Side-chain replacements in a minibinder against Alba

The target is the archaeal DNA/RNA-binding protein Alba.

Target sequence: MNVADNNTIFIGKKPTENYVFSTIMLFTNGASEVSIKARGMAIKRAVDVAEIVRNRMESMMKTQVKYQDIKIATEKVQREDGESNVSSIEIVLKK

Starting binder sequence: DVPEEVIDFALDFMALLLASGPFLDPDDPDDVSFGRGFRLAAKVMLRNRRKFEREYQRLLARASGRGKRILRRLRRLILKEMEKIKAEQ

This is the structural model for those sequences.
Amino acid sequence: MNVADNNTIFIGKKPTENYVFSTIMLFTNGASEVSIKARGMAIKRAVDVAEIVRNRMESMMKTQVKYQDIKIATEKVQREDGESNVSSIEIVLKK
Amino acid sequence: DVPEEVIDFALDFMALLLASGPFLDPDDPDDVSFGRGFRLAAKVMLRNRRKFEREYQRLLARASGRGKRILRRLRRLILKEMEKIKAEQ
């Protein structure tokens, strides 16, 4: 009964608060780490989500959340007009 | 033991989302992530039933007529999810 086994949030085009909500609920239910992944234009939103979660966990739950790891890479994406490169980020938050 | 602020945050956010359009869309990839968040919030509220009821009533008392309708619908969805969670245990 470990909800933490697949604790990855993929950032899409929804408002930032949707991902903040899900991340906080994961931590509230016992996850010790949550991974936030994003590509391309979603990378800014991923950074916003991570910072908002960190601040909200401190204020609401008096819980310090740290950046356990941040990975930045280039990924190849197959598109209709051929292969292209896109930047990606993975932010690992740990409480 | 979860602070009331977390329950208030979750209720406020879910009410706002419910007011903005379709609450859950099983065919929307981003709704899968929200659906997980919703179920987790229901688990928290089930474990903290008295705090949930107190915070719900506080929000209901402050809400407009339209806001009250949204909060009542949200409560039905949360209670239904709580029943699913209890049945799976």
């Amino acid at each position: 009964m470990n909800v933490a086994d697949n604790n990855t949030i993929f950032i899409g085009k929804k408002p930032t608060e949707n991902y903040v909500f899900s991340t906080i609920m994961l931590f509230t239910n016992g996850a010790s780490e949550v991974s936030i992944k994003a590509r391309g234009m979603a990378i800014k939103r991923a950074v916003d989500v991570a910072e908002i979660v960190r601040n909200r966990m401190e204020s609401m739950m008096k819980t310090q959340v740290k950046y356990q790891d941040i990975k930045i890479a280039t990924e190849k994406v197959q598109r209709e007009d051929g292969e292209s490169n896109v930047s990606s980020i993975e932010i690992v938050l740990k409480k | 033991d979860v602070p009331e602020e977390v329950i208030d945050f979750a209720l406020d956010f879910m009410a706002l989302l419910l007011a903005s359009g379709p609450f859950l869309d099983p065919d929307d990839p981003d709704d899968v992530s929200f659906g997980r968040g919703f179920r987790l919030a229901a688990k928290v509220m089930l474990r903290n039933r008295r705090k949930f009821e107190r915070e719900y009533q506080r929000l209901l008392a402050r809400a407009s007529g339209r806001g009250k309708r949204i909060l009542r619908r949200l409560r039905r969805l949360i209670l239904k999810e709580m029943e699913k969670i209890k049945a799976e245990q």

Every structure and binding outcome described here comes from computation rather than experimental measurement.

The first step, isoleucine in place of the binder's Met14, is predicted to leave binding about unchanged. Both side chains lie in the first helix and rest against target Phe21, which suggests that either hydrophobic shape serves. The starting design remains the reference, the best design so far, on which each step is built.

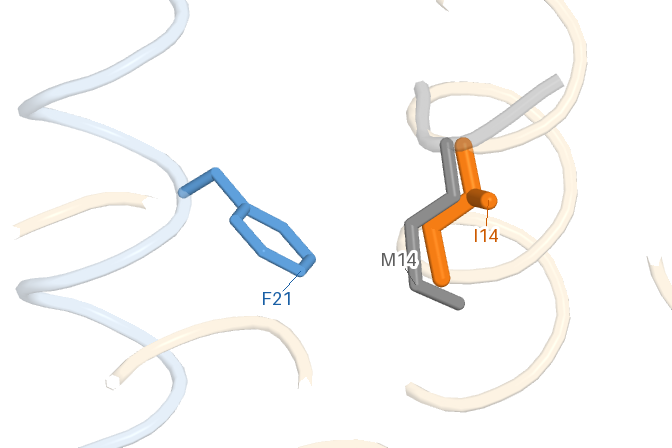
Isoleucine (orange) in place of binder Met14 (gray), with target Phe21 (blue). Only one of the repeated predictions is pictured each time, with dashes for its possible hydrogen bonds; some don't hold up in repeat predictions, and the text doesn't count them.

Carrying alanine in place of Val44, in the second helix, the binder is expected to attach less firmly. Valine meets target Thr28, whereas the shorter alanine finds no steady partner. Although new hydrogen bonds form elsewhere, binder Val2, Phe9 and Ala10 lose contact with target Thr28, Arg56 and Met25, respectively. Valine is retained.

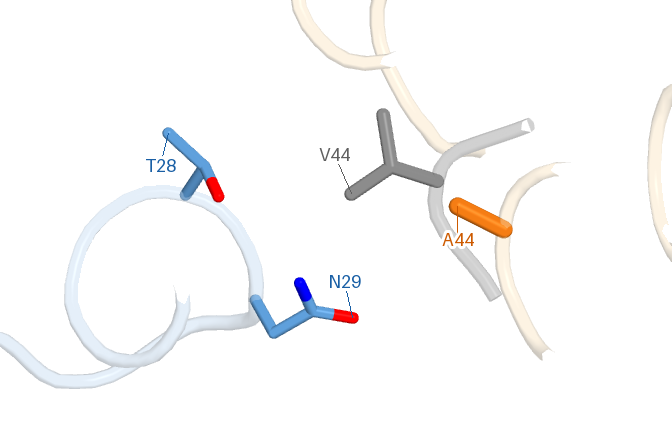
Alanine in place of binder Val44, with target Thr28 and Asn29.

With asparagine in place of Val2 and glutamine in place of Asp31, the binder's predicted affinity falls sharply. In the reference, Val2 touches target Thr28 from a loop, and Asp31 forms a salt bridge to target Lys14 from the second helix. The variant cannot be placed reliably on the target, so the loss of either interaction is only a possible cause. Neither replacement is kept.

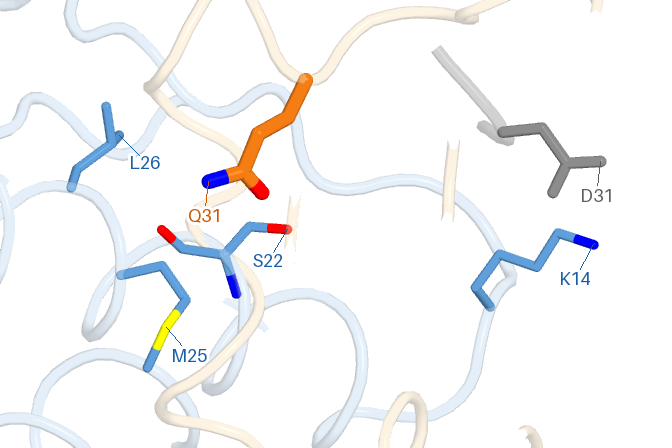
Glutamine in place of binder Asp31, overlaid on the reference pose, with target Lys14, Ser22, Met25 and Leu26.

Modelled binding by the variant with methionine in place of Phe38 and leucine in place of Ala41 trails the reference by a wide margin. In the second helix, Phe38 only grazes target Phe21, while Ala41 fits against target Phe21 and Met25. Leucine may crowd that space, but the variant has no dependable binding geometry and the replacements are not tested separately. Both are discarded.

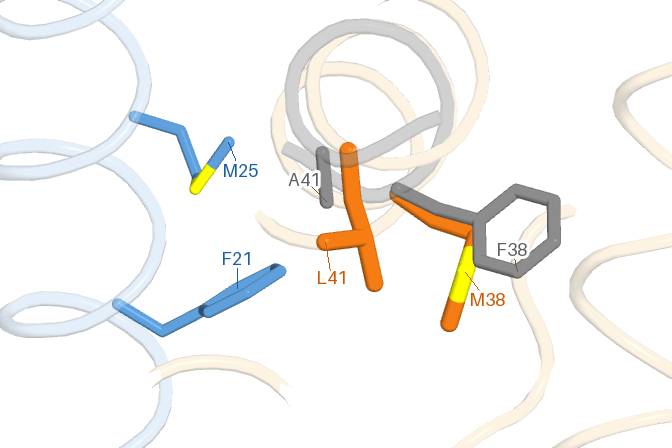
Leucine in place of binder Ala41 and methionine in place of Phe38, with target Phe21 and Met25.

Valine in place of Phe13 yields a binder predicted to grip more firmly than the reference. From the first helix, phenylalanine contacts target Glu17, Asn18 and Phe21; valine keeps Glu17 and Phe21. Binder Ser33 also gains contact with target Ile9, while binder Phe9 leaves target Met25. The smaller side chain may let the helices settle more comfortably, and this variant becomes the reference.

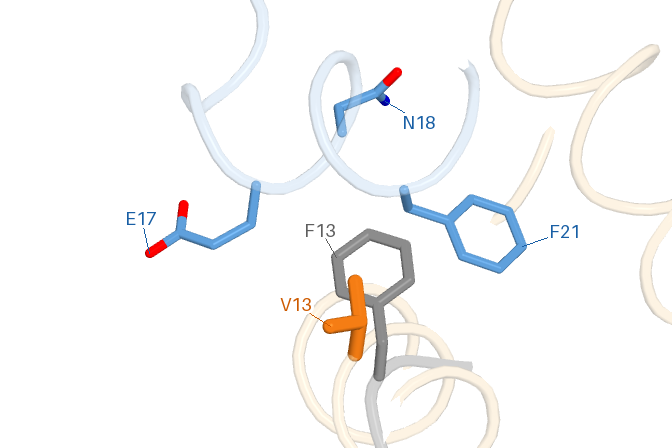
Valine in place of binder Phe13, with target Glu17, Asn18 and Phe21.

The binder with arginine in place of Leu16 and glutamine in place of Ser33 is expected to bind more avidly than the reference. In the first helix, Arg16 turns a packing contact with target Glu17 into a salt bridge. In the second, Gln33 keeps contact with target Ile9, gives up a backbone hydrogen bond to target Ser22, and reaches target Phe10, lying against it and hydrogen bonding to its backbone. Either replacement could contribute, and both are carried forward.

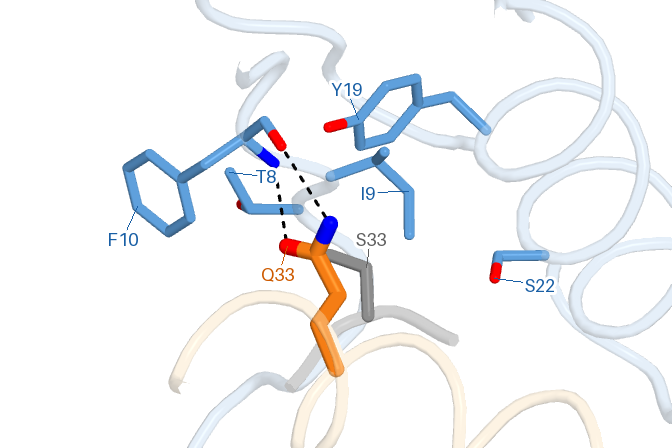
Glutamine in place of binder Ser33, with target Ile9, Phe10 and Ser22.

Arginine in place of the binder's Phe9 is predicted to weaken binding. The phenyl ring projects from the first helix onto target Phe21, Ile24, Arg56 and Met60. Arginine forfeits this packing and brings a positive charge close to that of Arg56, both plausible penalties on a largely hydrophobic patch. Phenylalanine stays.

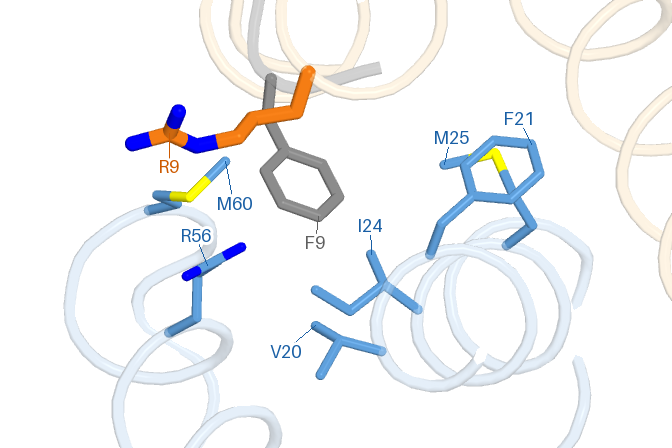
Arginine in place of binder Phe9, with target Phe21, Ile24, Arg56 and Met60.

Carrying glutamate in place of Arg16, the binder is expected to attach about as firmly as the reference. The salt bridge to target Glu17 gives way to neighbouring negative charges, and binder Gln33 stops packing against target Phe10. Tolerance of this charge reversal suggests that the bridge contributes little. The reference keeps arginine.

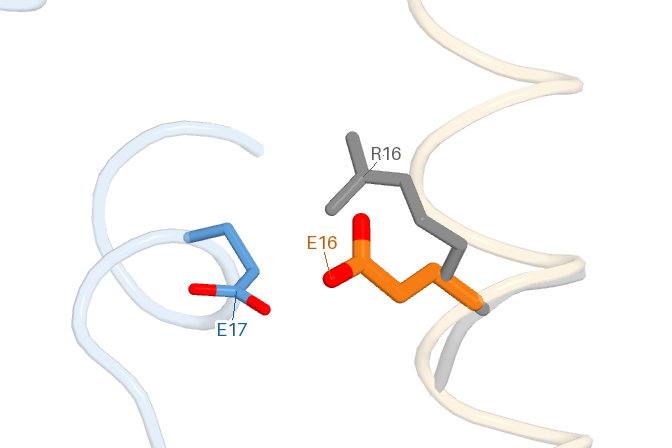
Glutamate in place of binder Arg16, with target Glu17.

With asparagine in place of the binder's Leu40, predicted binding stays about level. Leucine, in the second helix, covers target Met25, Leu26 and Asn29 and makes a backbone hydrogen bond to Asn29. Asparagine preserves only the packing with Met25 and Asn29, so the other interactions appear dispensable. The replacement is not adopted.

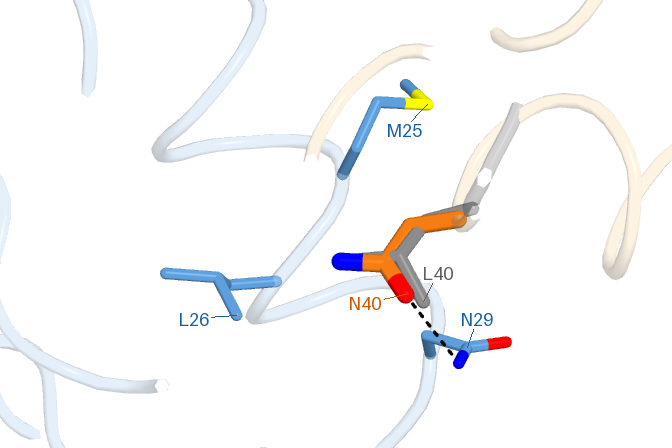
Asparagine in place of binder Leu40, with target Met25, Leu26 and Asn29.

Computed binding by the variant with serine in place of Gly37 resembles that of the reference. This second-helix glycine scarcely reaches target Phe21, Ser22 and Met25. Serine fits against Phe21 and Ser22 and hydrogen bonds to the latter, yet the added contacts bring no evident benefit. Glycine remains.

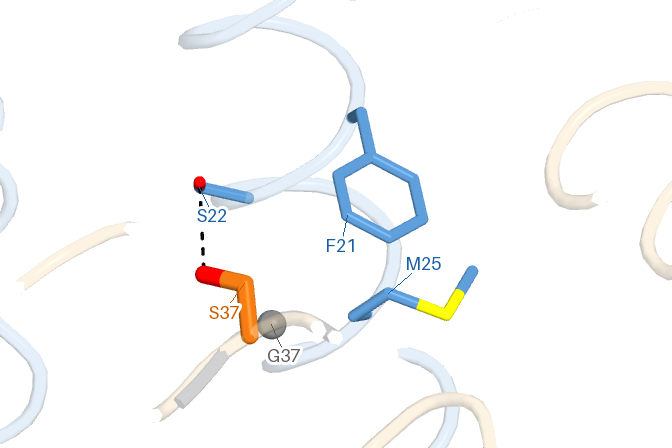
Serine in place of binder Gly37, with target Phe21, Ser22 and Met25.

Valine in place of Phe9 yields a binder predicted to grip far less firmly than the reference. Valine still touches target Met60 but loses Phe21, Ile24 and Arg56. Since no charge is introduced, the result suggests that hydrophobic character alone is insufficient and that the patch needs the breadth of a ring. The replacement is rejected.

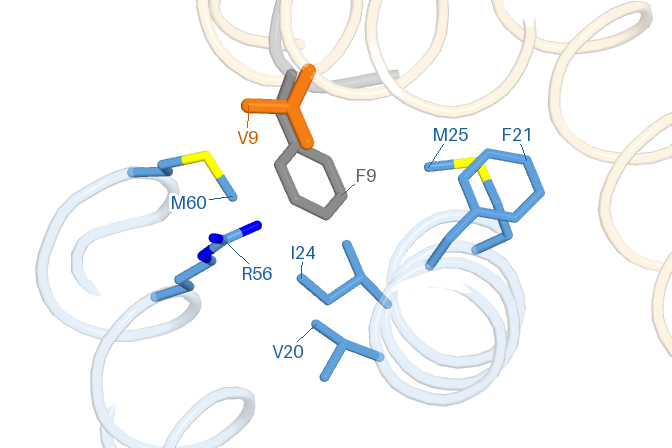
Valine in place of binder Phe9, with target Phe21, Ile24, Arg56 and Met60.

The binder with lysine in place of Leu17 is expected to bind more avidly than the reference. Leucine, in the first helix, lies against target Pro15, Glu17 and Asn18, whereas lysine merely brushes Asn18. Elsewhere, binder Val2 regains its contact with target Thr28, and binder Gln33 loses its packing with target Phe10. The contacts do not readily explain the gain, though lysine may better suit the polar surroundings of the acidic Glu17. This variant becomes the reference.

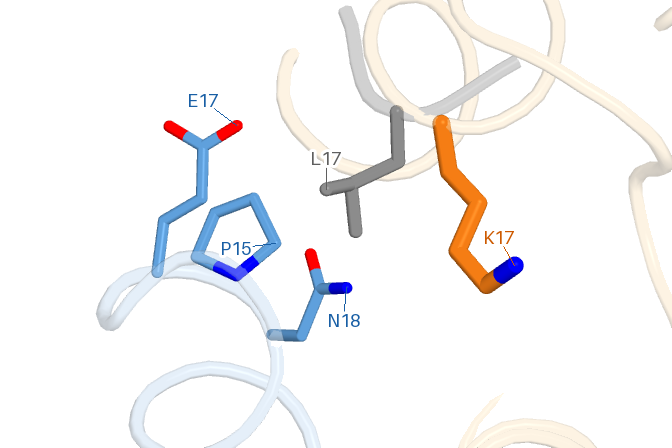
Lysine in place of binder Leu17, with target Pro15, Glu17 and Asn18.

Tyrosine in place of the binder's Asp30 is predicted to leave binding essentially unchanged. Aspartate, early in the second helix, contacts target Lys14 and Tyr19 and hydrogen bonds to the latter. The new ring loses that bond but extends over target Phe10, Ile11 and Gly12, perhaps an even exchange. Aspartate is retained.

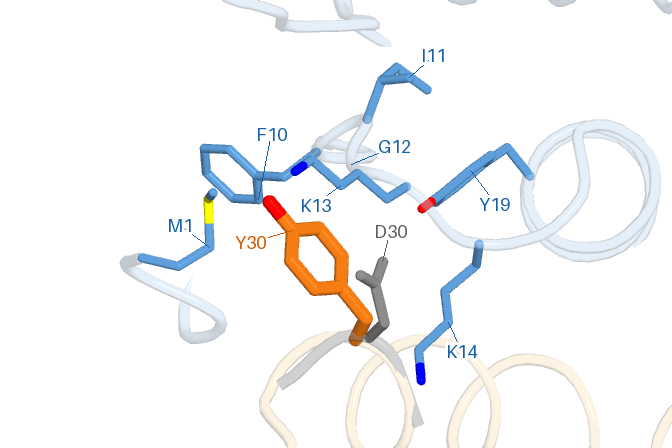
Tyrosine in place of binder Asp30, with target Phe10, Ile11, Gly12, Lys14 and Tyr19.

Carrying arginine in place of Asp30 and phenylalanine in place of Gln33, the binder is expected to attach less firmly. Arg30 leaves target Lys14 and Tyr19 for target Phe10 and the backbone of Ile11. Phe33 lies against target Ile9 and Phe10 and makes a backbone hydrogen bond to Ser22, but its ring cannot reproduce glutamine's bond to the Phe10 backbone. Lost polar contacts at either position could be responsible, and neither replacement is kept.

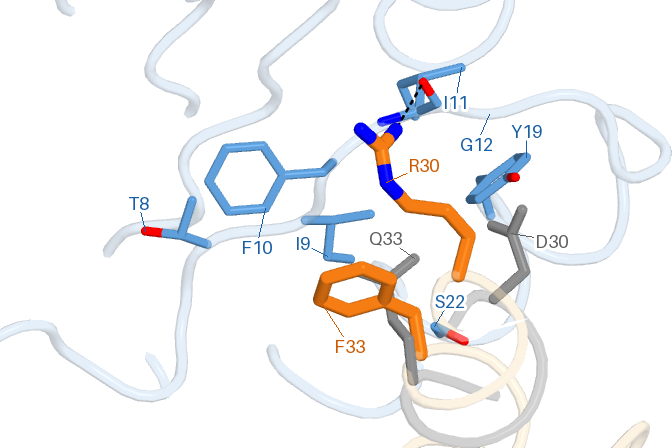
Phenylalanine in place of binder Gln33 and arginine in place of Asp30, with target Ile9, Phe10, Ile11 and Tyr19.

With tyrosine in place of Ala10 and histidine in place of Asp30, the binder's predicted affinity goes down. In the first helix, Tyr10 keeps alanine's contact with target Phe21, adds Met25 and hydrogen bonds to Thr28. His30 preserves aspartate's partners and adds target Phe10. However, binder Val2 leaves target Thr28, and binder Leu40 loses target Leu26 and its bond to Asn29. The extra bulk may shift the binder, although neither replacement can be singled out, and both are dropped.

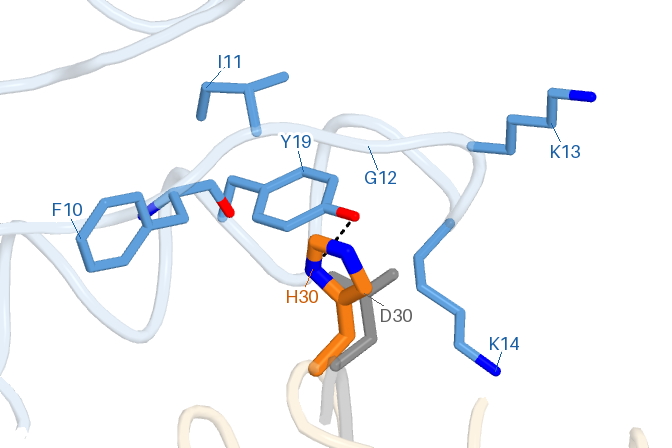
Histidine in place of binder Asp30, with target Phe10, Lys14 and Tyr19.

Modelled binding by the variant with tyrosine in place of Phe9 is similar to that of the reference. Tyrosine loses a contact with target Val20 but still spans Phe21, Ile24, Arg56 and Met60, and adds a hydrogen bond to the Phe21 backbone. This supports the inference that the aromatic ring is what matters here. The reference is unchanged.

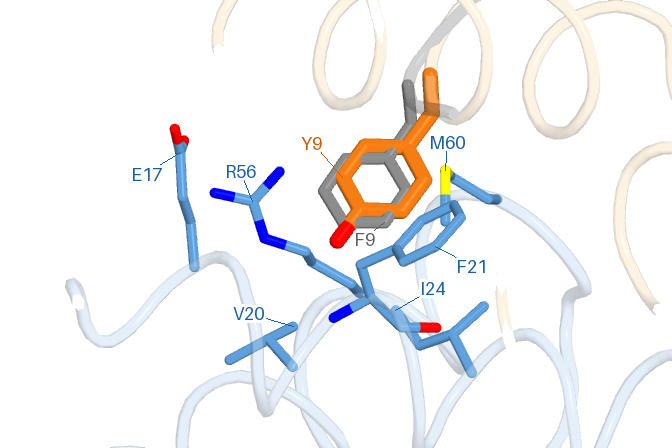
Tyrosine in place of binder Phe9, with target Val20, Phe21, Ile24, Arg56 and Met60.

Glutamate in place of Arg16, together with alanine in place of Gly37, yields a binder predicted to grip about as firmly as the reference. Glu16 loses the salt bridge to target Glu17 and has no stable partner, while Ala37 settles against target Phe21, Ser22 and Met25, where glycine made little contact. The effects could cancel, but the earlier single replacements suggest that both positions are simply tolerant. Neither change is adopted.

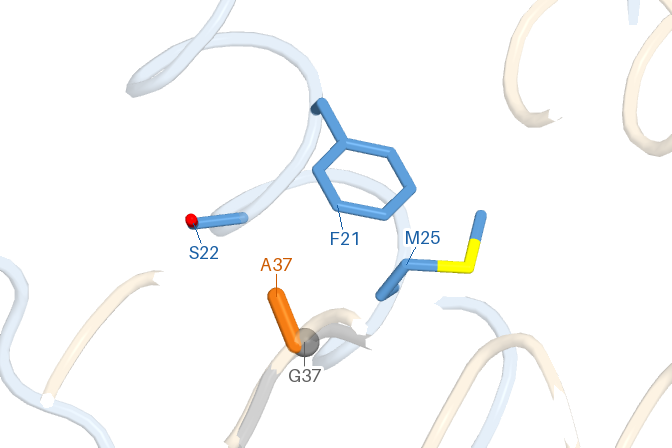
Alanine in place of binder Gly37, with target Phe21, Ser22 and Met25.

The binder with proline in place of Val13 is expected to bind less avidly than the reference. Proline keeps target Phe21 but loses Glu17, and binder Ala10 also parts from Phe21. Lacking a backbone amide hydrogen, proline probably distorts the first helix. Valine stays.

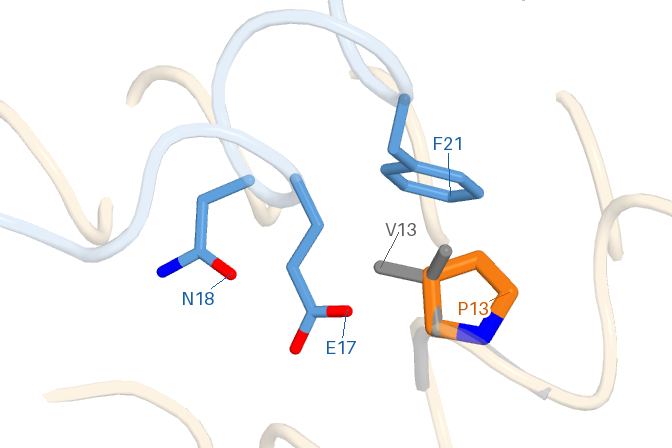
Proline in place of binder Val13, with target Glu17, Asn18 and Phe21.

The best design overall carries valine in place of Phe13, arginine in place of Leu16, lysine in place of Leu17 and glutamine in place of Ser33. Its interface is modelled with confidence, and its predicted binding is far stronger than that of the starting design.

Final binder sequence: DVPEEVIDFALDVMARKLASGPFLDPDDPDDVQFGRGFRLAAKVMLRNRRKFEREYQRLLARASGRGKRILRRLRRLILKEMEKIKAEQ

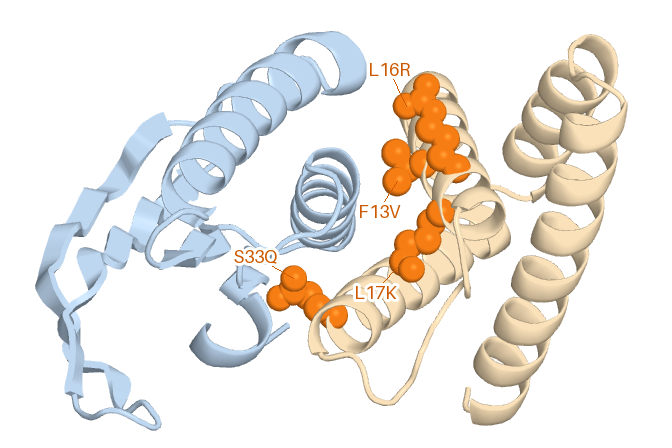
The final complex, with the target in pale blue, the binder in pale orange and side chains that differ from the start as orange spheres.

The predictions favor a binder that covers the hydrophobic helical surface around target Phe21, Ile24, Met25 and Met60. The clearest preference is for an aromatic ring, phenylalanine or tyrosine, at binder position 9. Around it they favor compact valine at 13, methionine or isoleucine at 14, and valine over alanine at 44. Alanine is the safer choice at 10 and 41, although larger residues there are tested only in pairs.

At the polar margin, the predictions favor lysine over leucine at binder position 17. On the weaker evidence of paired replacements, they also favor binder Gln33 against the backbone of target Phe10, binder Asp31 beside target Lys14, and binder Val2 on target Thr28. Binder positions 16, 30, 37 and 40 accept some variation, and added contacts alone do not ensure better predicted binding. The changes to avoid are a small or positively charged side chain at 9, and a bulky ring or proline at 13.